Substitutions in a minibinder against an ABM domain-containing protein

The target is an ABM domain-containing protein: MKNVIVAQISVKKEFNTEFLDFAEIMVTKSNNEDGCITYRLNKDVYNDNEYLFYEEYINKEAIDFHNTSSHFIDFINKISPMLLKEPIINIY

Starting binder: MKQYRLKYYRIPAETKEEAKKVFKEVVKLLKELAKENPDKNLKPVKEDEDKIFIEGDDGFYLIAGIGEDGKTPVIQIFIPEE

The two are predicted to dock like this:
């Protein structure tokens, strides 16, 4: 059974383009992690400021690596002023 | 399924040296809070010079680290939601 994370991110509309620039870096670096199977960003077609990260990892250790990675920490640092509300993270 | 709300705190510093000092103080504070809240059973599960990952009962966990610029400690708190 895969370890799956779904993260819901609500962005202030004026920051959509800047958010996507940083998110591209996050997606690229996350997919380069040895334990990351899939790391995708989806945009809500009806709410263009609502985003979903779909993530699959080989095990819990891979998730712990991702969560402590420099690119994850840097991403949170960069996007924090752009968010409407705290991200919601579901782990399956 | 476990759902979390992610809270985060940024503590930007002027220099990389100041950021390292701030991070050491953050780690010290987090460890003191773990001792003051024994019912949470907070344990460091991963720690090095620029990162700490603390896990507790009930799925609560904390990550503190310094980003790639070397100047901004970030504390991330994953708060379980029901």
């Amino acid at each position: 059974m895969k370890n799956v994370i779904v993260a819901q991110i609500s962005v202030k509309k004026e920051f959509n383009t800047e958010f996507l620039d940083f998110a591209e870096i996050m997606v690229t670096k996350s997919n380069n992690e040895d334990g990351c199977i899939t790391y995708r960003l989806n945009k809500d077609v009806y709410n263009d400021n609502e985003y979903l990260f779909y993530e699959e990892y080989i095990n819990k250790e891979a998730i712990d690596f991702h969560n402590t990675s420099s690119h994850f920490i840097d991403f949170i640092n960069k996007i924090s002023p752009m968010l409407l509300k705290e991200p919601i993270i579901n782990i399956y | 399924m476990k759902q979390y709300r992610l809270k985060y705190y940024r503590i930007p510093a002027e220099t990389k040296e100041e950021a390292k000092k701030v991070f050491k103080e953050v780690v010290k504070l987090l460890k003191e809070l773990a001792k003051e809240n024994p019912d949470k059973n907070l344990k460091p599960v991963k720690e090095d010079e620029d990162k700490i990952f603390i896990e507790g009962d009930d799925g609560f966990y904390l990550i503190a680290g310094i980003g790639e610029d070397g100047k901004t400690p970030v504390i991330q708190i994953f708060i379980p939601e029901e």

All structures here are computed, and every effect on binding is judged from the modelled interface rather than measured.

1. The first design puts isoleucine in place of Phe53, which lies on binder strand 3 against target Asp64 and Thr68. The substitution is predicted to be harmless but no gain, so the starting binder remains the current lead. Isoleucine reaches both residues, suggesting that these contacts do not require a ring.

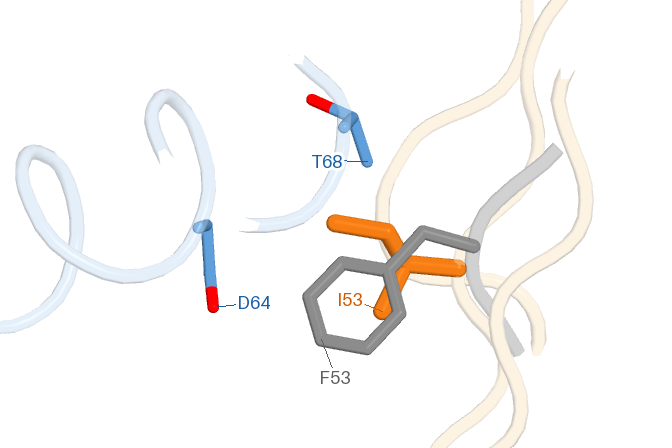
Isoleucine (orange) in place of Phe53 (gray), with target Asp64 and Thr68 (blue). Each close-up shows one of several predicted models, with close polar atoms joined by dashes; the text follows the consensus of the predictions, so the two can differ.

2. Isoleucine goes in place of Thr72, a loop residue resting on target Asn77. The predicted effect is neutral, and threonine stays. Isoleucine also meets Asn77, so the hydroxyl probably contributes little.

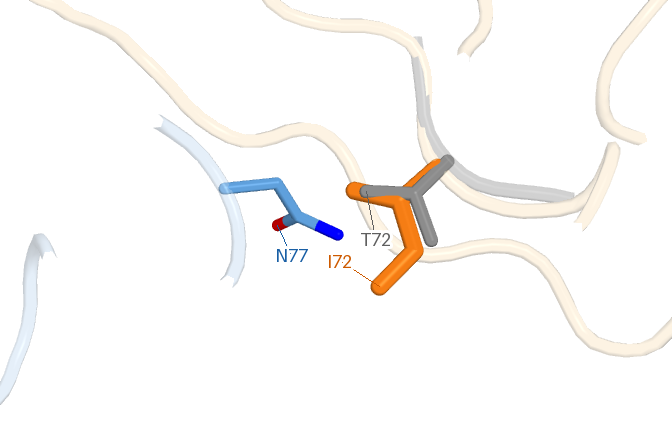
Isoleucine in place of Thr72, beside target Asn77.

3. This design has glutamine in place of Tyr4, on strand 1, where tyrosine pairs backbone to backbone with target Ile89 and touches Ile91. Predicted to be very helpful, it becomes the current lead. Glutamine keeps both interactions, while binder Leu6 gains contact with target Ile76, and binder Phe78 with target Asn67. A slimmer side chain may let the sheet settle better, though the local contacts do not explain so large a gain.

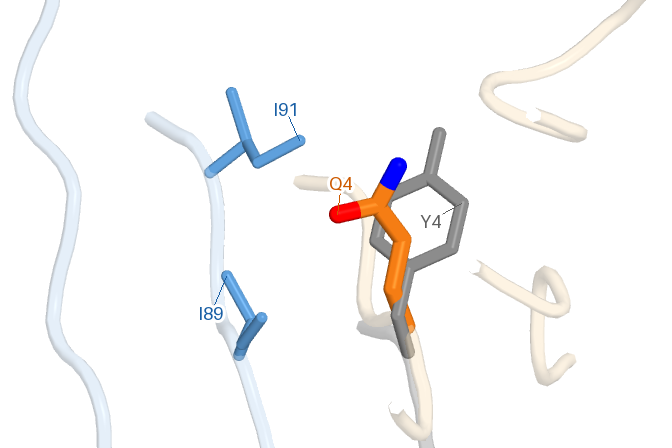
Glutamine in place of Tyr4, with target Ile89 and Ile91.

4. Tyrosine in place of Phe53 adds a hydroxyl to the ring lying against target Asp64 and Thr68. This is predicted to be harmful and is dropped. Tyrosine forms a hydrogen bond to Asp64, but binder Phe78 loses target Asn67; the bond may come at the expense of nearby packing.

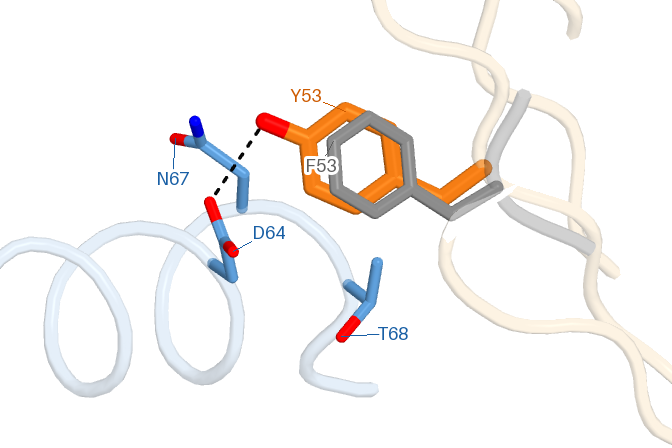
Tyrosine in place of Phe53, with target Asp64, Asn67 and Thr68.

5. Next comes isoleucine in place of Glu68. This loop glutamate forms a salt bridge with target Lys29 and, despite their shared charge, lies against target Asp74 with a backbone hydrogen bond. The substitution is predicted to be very harmful, so Glu68 stays. No reliable binding pose emerges, perhaps because a branched hydrophobic side chain suits this charged patch poorly.

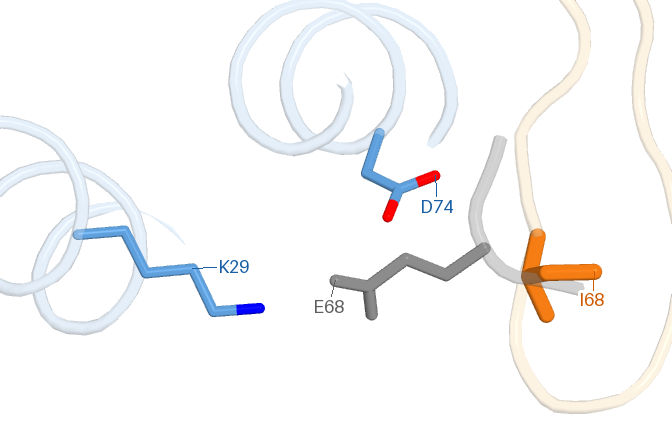
Isoleucine in place of Glu68, laid onto the earlier pose, with target Lys29 and Asp74.

6. Three substitutions come together: tyrosine in place of Arg5, phenylalanine in place of Leu6 and tryptophan in place of Glu68. On strand 1, Arg5 forms a salt bridge with target Glu86, and Leu6 touches target Phe72, Ile76 and Pro87; Glu68 meets target Lys29 and Asp74. The set is predicted to be harmless, without displacing the current lead. The binder, however, sits differently. Tyr5 meets target Lys43 and Val45, Phe6 pairs with their backbones and reaches target Tyr51 and Leu52, and Trp68 makes a backbone hydrogen bond with target Asn90. The tie therefore says little about the original site.

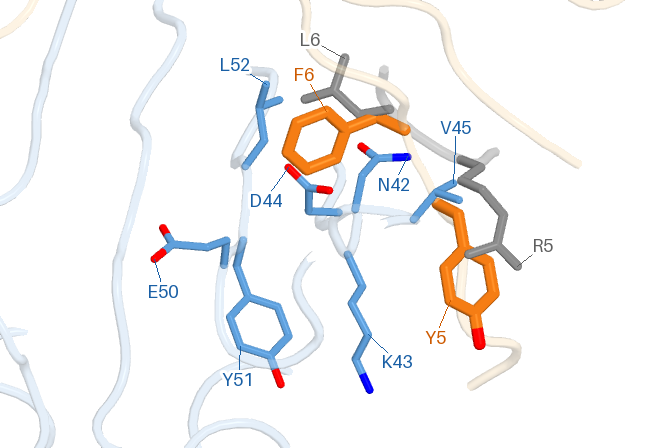
Phenylalanine in place of Leu6 and tyrosine in place of Arg5, with the old binder laid onto the new pose near target Lys43, Val45, Tyr51 and Leu52.

7. Lysine is tried in place of Phe78, whose ring extends from strand 5 to target Asn67, Phe72 and Ile89. The design is predicted to suffer great harm and is set aside. The binder can no longer be placed with confidence, plausibly because a charge replaces a ring in a largely hydrophobic spot.

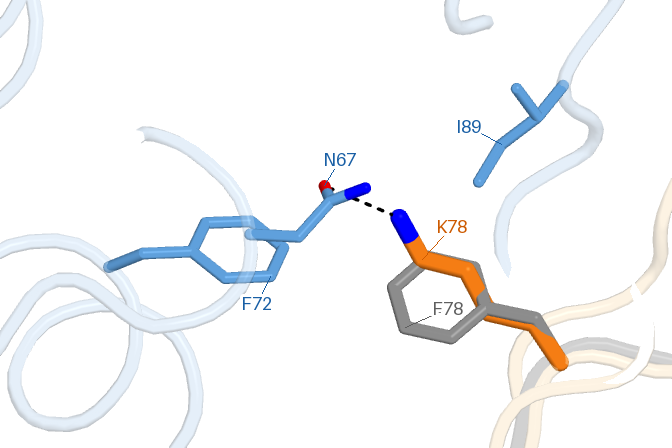
Lysine in place of Phe78, with target Asn67, Phe72 and Ile89.

8. Lysine in place of Gly67 adds a side chain where the loop only grazes target Ile73 and Asp74. It is predicted to be very harmful, and glycine is retained. With no dependable pose to inspect, the reason is uncertain, but the loop may need glycine's small size or backbone freedom.

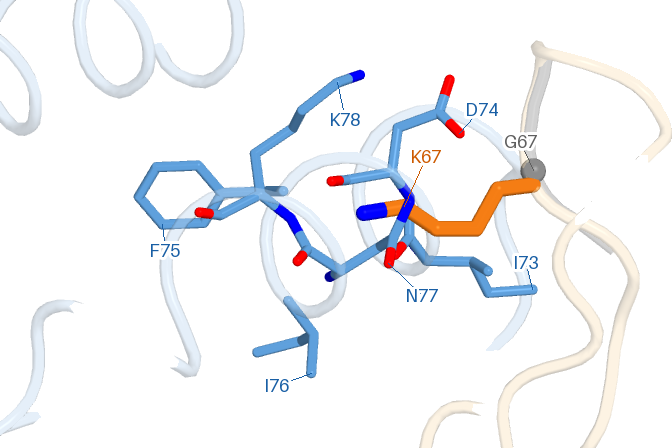
Lysine in place of Gly67, laid onto the earlier pose, with target Ile73 through Lys78.

9. On strand 1, arginine goes in place of Gln3, which touches target Ile88 and hydrogen-bonds to Asn90. The substitution is predicted to be helpful and joins the current lead. Arginine keeps only the Ile88 contact. Its long aliphatic stem may suit that residue, but the contacts offer no clear explanation.

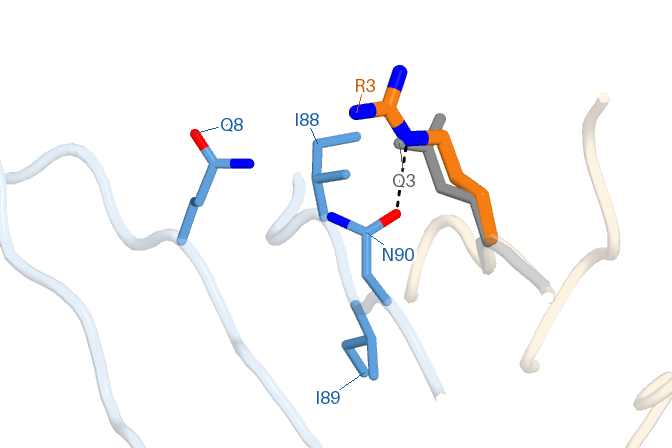
Arginine in place of Gln3, with target Gln8, Ile88, Ile89 and Asn90.

10. This design combines asparagine in place of Arg3, arginine in place of Lys7 and leucine in place of Phe53. On the target, the old residues respectively touch Ile88, pair with the charge of Glu86, and cover Asp64 and Thr68. The combination is predicted to be very harmful and is discarded. Asn3 trades target Ile88 for a hydrogen bond to Asn90, Arg7 keeps the salt bridge, and Leu53 loses target Thr68. Reduced packing is a likely cause, though no single substitution can be blamed.

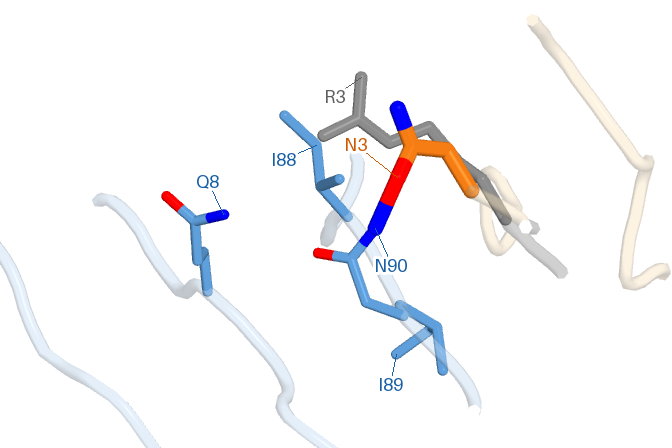
Asparagine in place of Arg3, with target Gln8, Ile88, Ile89 and Asn90.

11. Tyrosine in place of Phe53, over target Asp64 and Thr68, returns with Arg3 now in the binder. Here it is predicted to be very harmful, and the current lead stands. The hydrogen bond to Asp64 reappears, while binder Arg5, Leu6 and Phe78 lose packing against target Glu86, Phe72 and Asn67 respectively, suggesting a wider loosening.

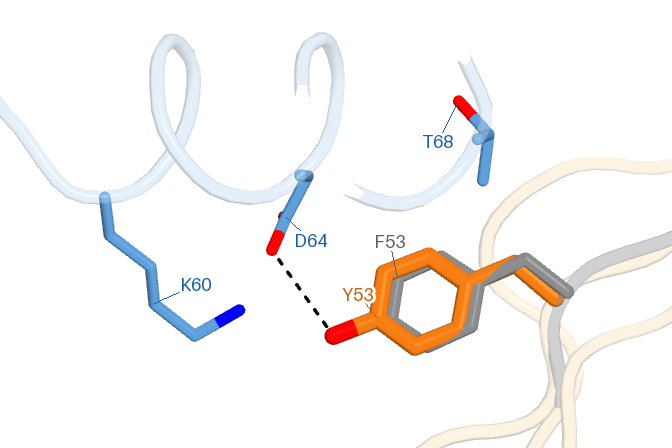
Tyrosine in place of Phe53, with target Lys60, Asp64 and Thr68.

12. Alanine in place of Gln76 shortens a strand 5 side chain that leans on target Phe72. This is predicted to be helpful and is carried forward. Alanine scarcely reaches Phe72, but neighbouring binder Val74 now meets target Ile76. Removing a polar amide from a hydrophobic surface may outweigh the contacts that binder Leu6 and Phe78 give up.

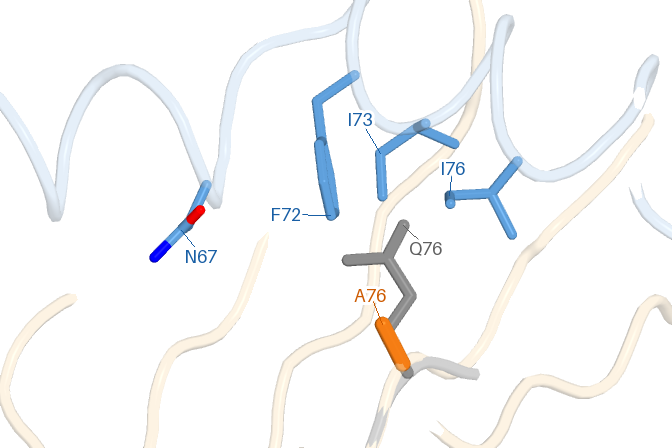
Alanine in place of Gln76, with target Asn67, Phe72, Ile73 and Ile76.

13. Tyrosine in place of Phe53 is joined by alanine in place of Gly67 and aspartate in place of Glu68. Phe53 covers target Asp64 and Thr68, Gly67 skims target Ser70, Ile73 and Asp74, and Glu68 engages target Lys29 and Asp74. Together the substitutions are predicted to be harmful, and none is kept. Tyr53 bonds to target Asp64, Ala67 touches target Asn77, and Asp68 loses the salt bridge while staying near Asp74. Uncompensated repulsion could contribute, but the effects cannot be separated.

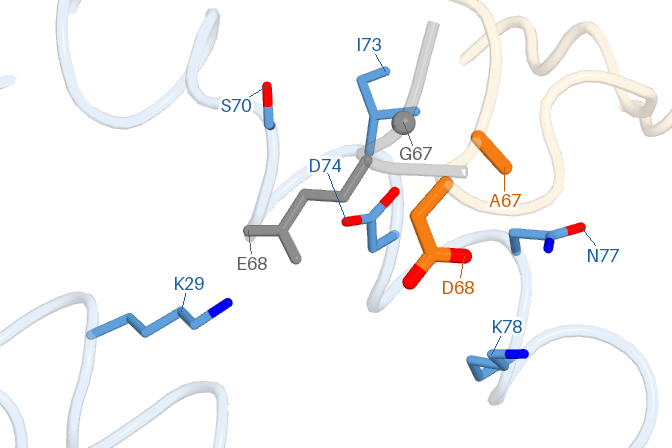
Aspartate in place of Glu68 and alanine in place of Gly67, near target Lys29, Asp74 and Asn77.

14. With Ala76 in the binder, tyrosine in place of Phe53 is tried alone at the contact with target Asp64 and Thr68. Predicted to be very harmful, it is not adopted. Tyrosine again bonds to Asp64, and binder Ile63 loses target Thr68. New hydrogen bonds elsewhere, including binder Tyr61 to target Asn67, apparently do not compensate for the altered packing.

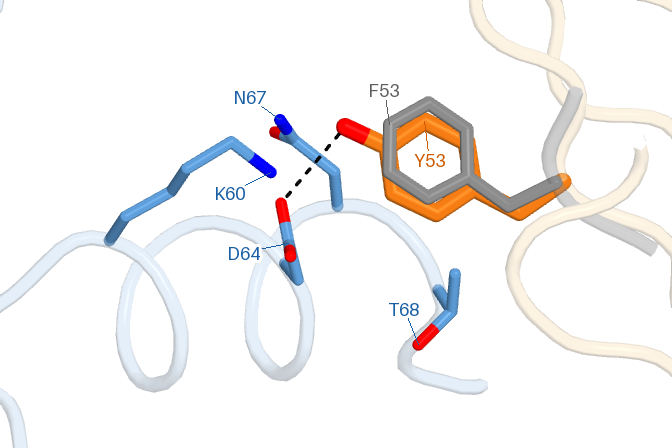
Tyrosine in place of Phe53, with target Lys60, Asp64, Asn67 and Thr68.

15. This design has methionine in place of Tyr8, tyrosine in place of Phe53 and leucine in place of Ile63. Tyr8, on strand 1, touches target Ile76, Ser80 and Leu83; Phe53 covers target Asp64 and Thr68; Ile63, on strand 4, meets target Asn67 and Thr68. The set is predicted to be helpful and becomes the current lead. Met8 reaches target Ile76, Ser80 and Pro87, Leu63 lies on target Thr68 and Phe72, and Tyr53 now hydrogen-bonds to target Asn67 instead of Asp64. Leucine may make room for that arrangement, although no substitution can be credited alone. The salt bridge to target Lys29 disappears, so it seems dispensable.

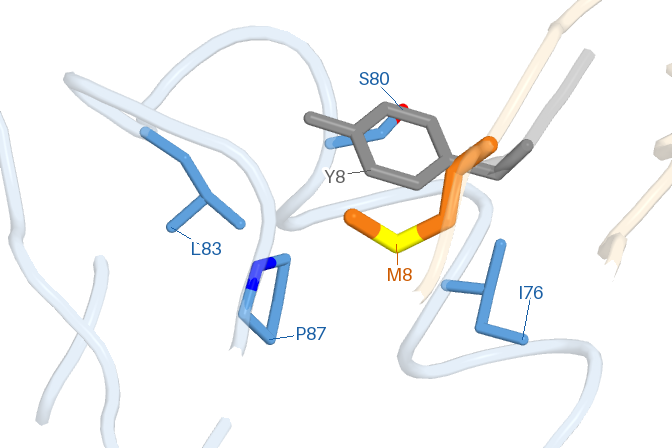
Methionine in place of Tyr8, with target Ile76, Ser80, Leu83 and Pro87.

16. Tyrosine in place of Gln4 accompanies alanine in place of Gly67 and aspartate in place of Glu68. Gln4 lies along target Ile89 and Ile91, Gly67 brushes target Ile73 and Asp74, and Glu68 rests on that aspartate. The combination is predicted to be harmful, leaving the current lead unchanged. Tyr4 and Asp68 preserve the old contacts, and Ala67 adds target Asn77. Binder Leu6 loses target Ile89, and binder Lys46 its hydrogen bond to target Thr68, which may account for some of the cost.

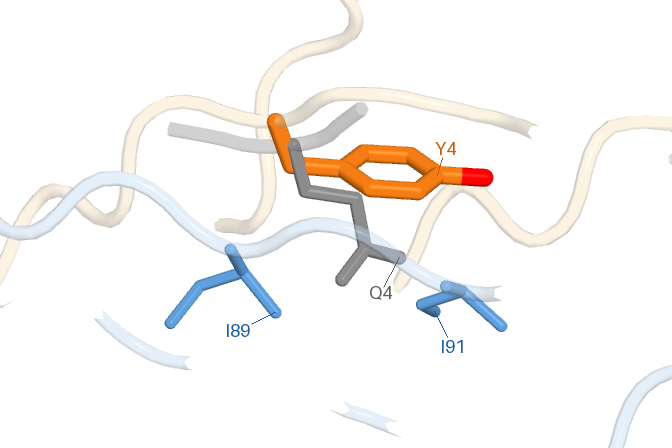
Tyrosine in place of Gln4, with target Ile89 and Ile91.

17. Tyrosine in place of Gln4 now comes alone, where glutamine pairs with the backbone of target Ile89 and touches Ile91. The reversal is predicted to be very harmful, so glutamine stays. Tyrosine makes the same contacts, but binder Leu6 loses target Ile89, and binder Arg10 and Asp69 lose interactions with target Asn77. In keeping with design 3, the ring may disturb how the rest of the binder sits.

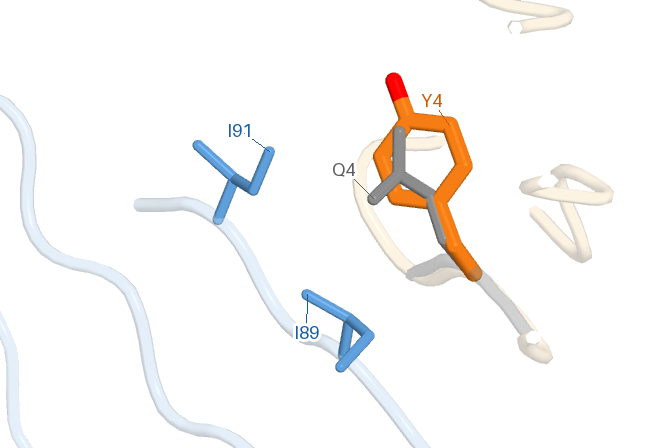
Tyrosine in place of Gln4, beside target Ile89 and Ile91.

Design 15 is the best overall, with a confidently modelled interface and predicted binding far better than that of the starting binder. It carries Arg3, Gln4, Met8, Tyr53, Leu63 and Ala76.

Final binder: MKRQRLKMYRIPAETKEEAKKVFKEVVKLLKELAKENPDKNLKPVKEDEDKIYIEGDDGFYLLAGIGEDGKTPVIAIFIPEE

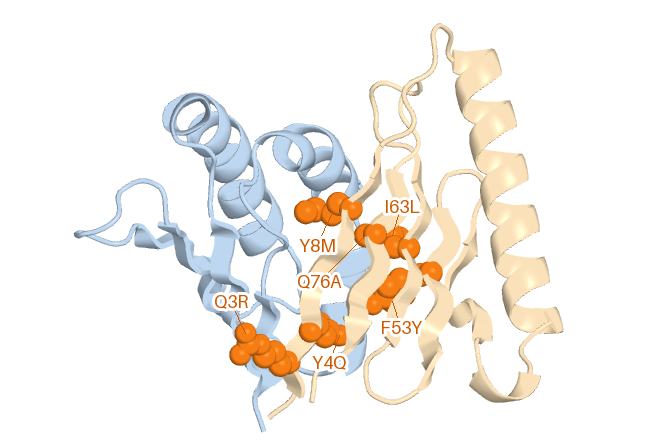
The final complex, with the target pale blue, the binder pale orange and the side chains that differ from the start as orange spheres.

The predictions favor a binder whose first strand pairs, through the backbones of residues 2, 4 and 6, with target Ile91, Ile89 and Pro87. Along that strand they prefer arginine at position 3 and, strongly, glutamine over tyrosine at 4. Binder Arg5 and Lys7 complement target Glu86, though neither is tested alone.

Against the hydrophobic surface around target Phe72, Ile76 and Ile89, the favored binder side chains are nonpolar: phenylalanine at 78, a small alanine at 76, and methionine at 8 with leucine at 63. Binder position 53 is best filled by a side chain that covers both target Asp64 and Thr68. Tyrosine is favored there only alongside Met8 and Leu63, where it bonds to target Asn67.

The predictions argue against lysine at binder position 78 or 67 and isoleucine at 68, and support leaving Gly67 and Glu68 intact near target Asp74. They also caution against taking an added hydrogen bond as progress when the packing around it loosens.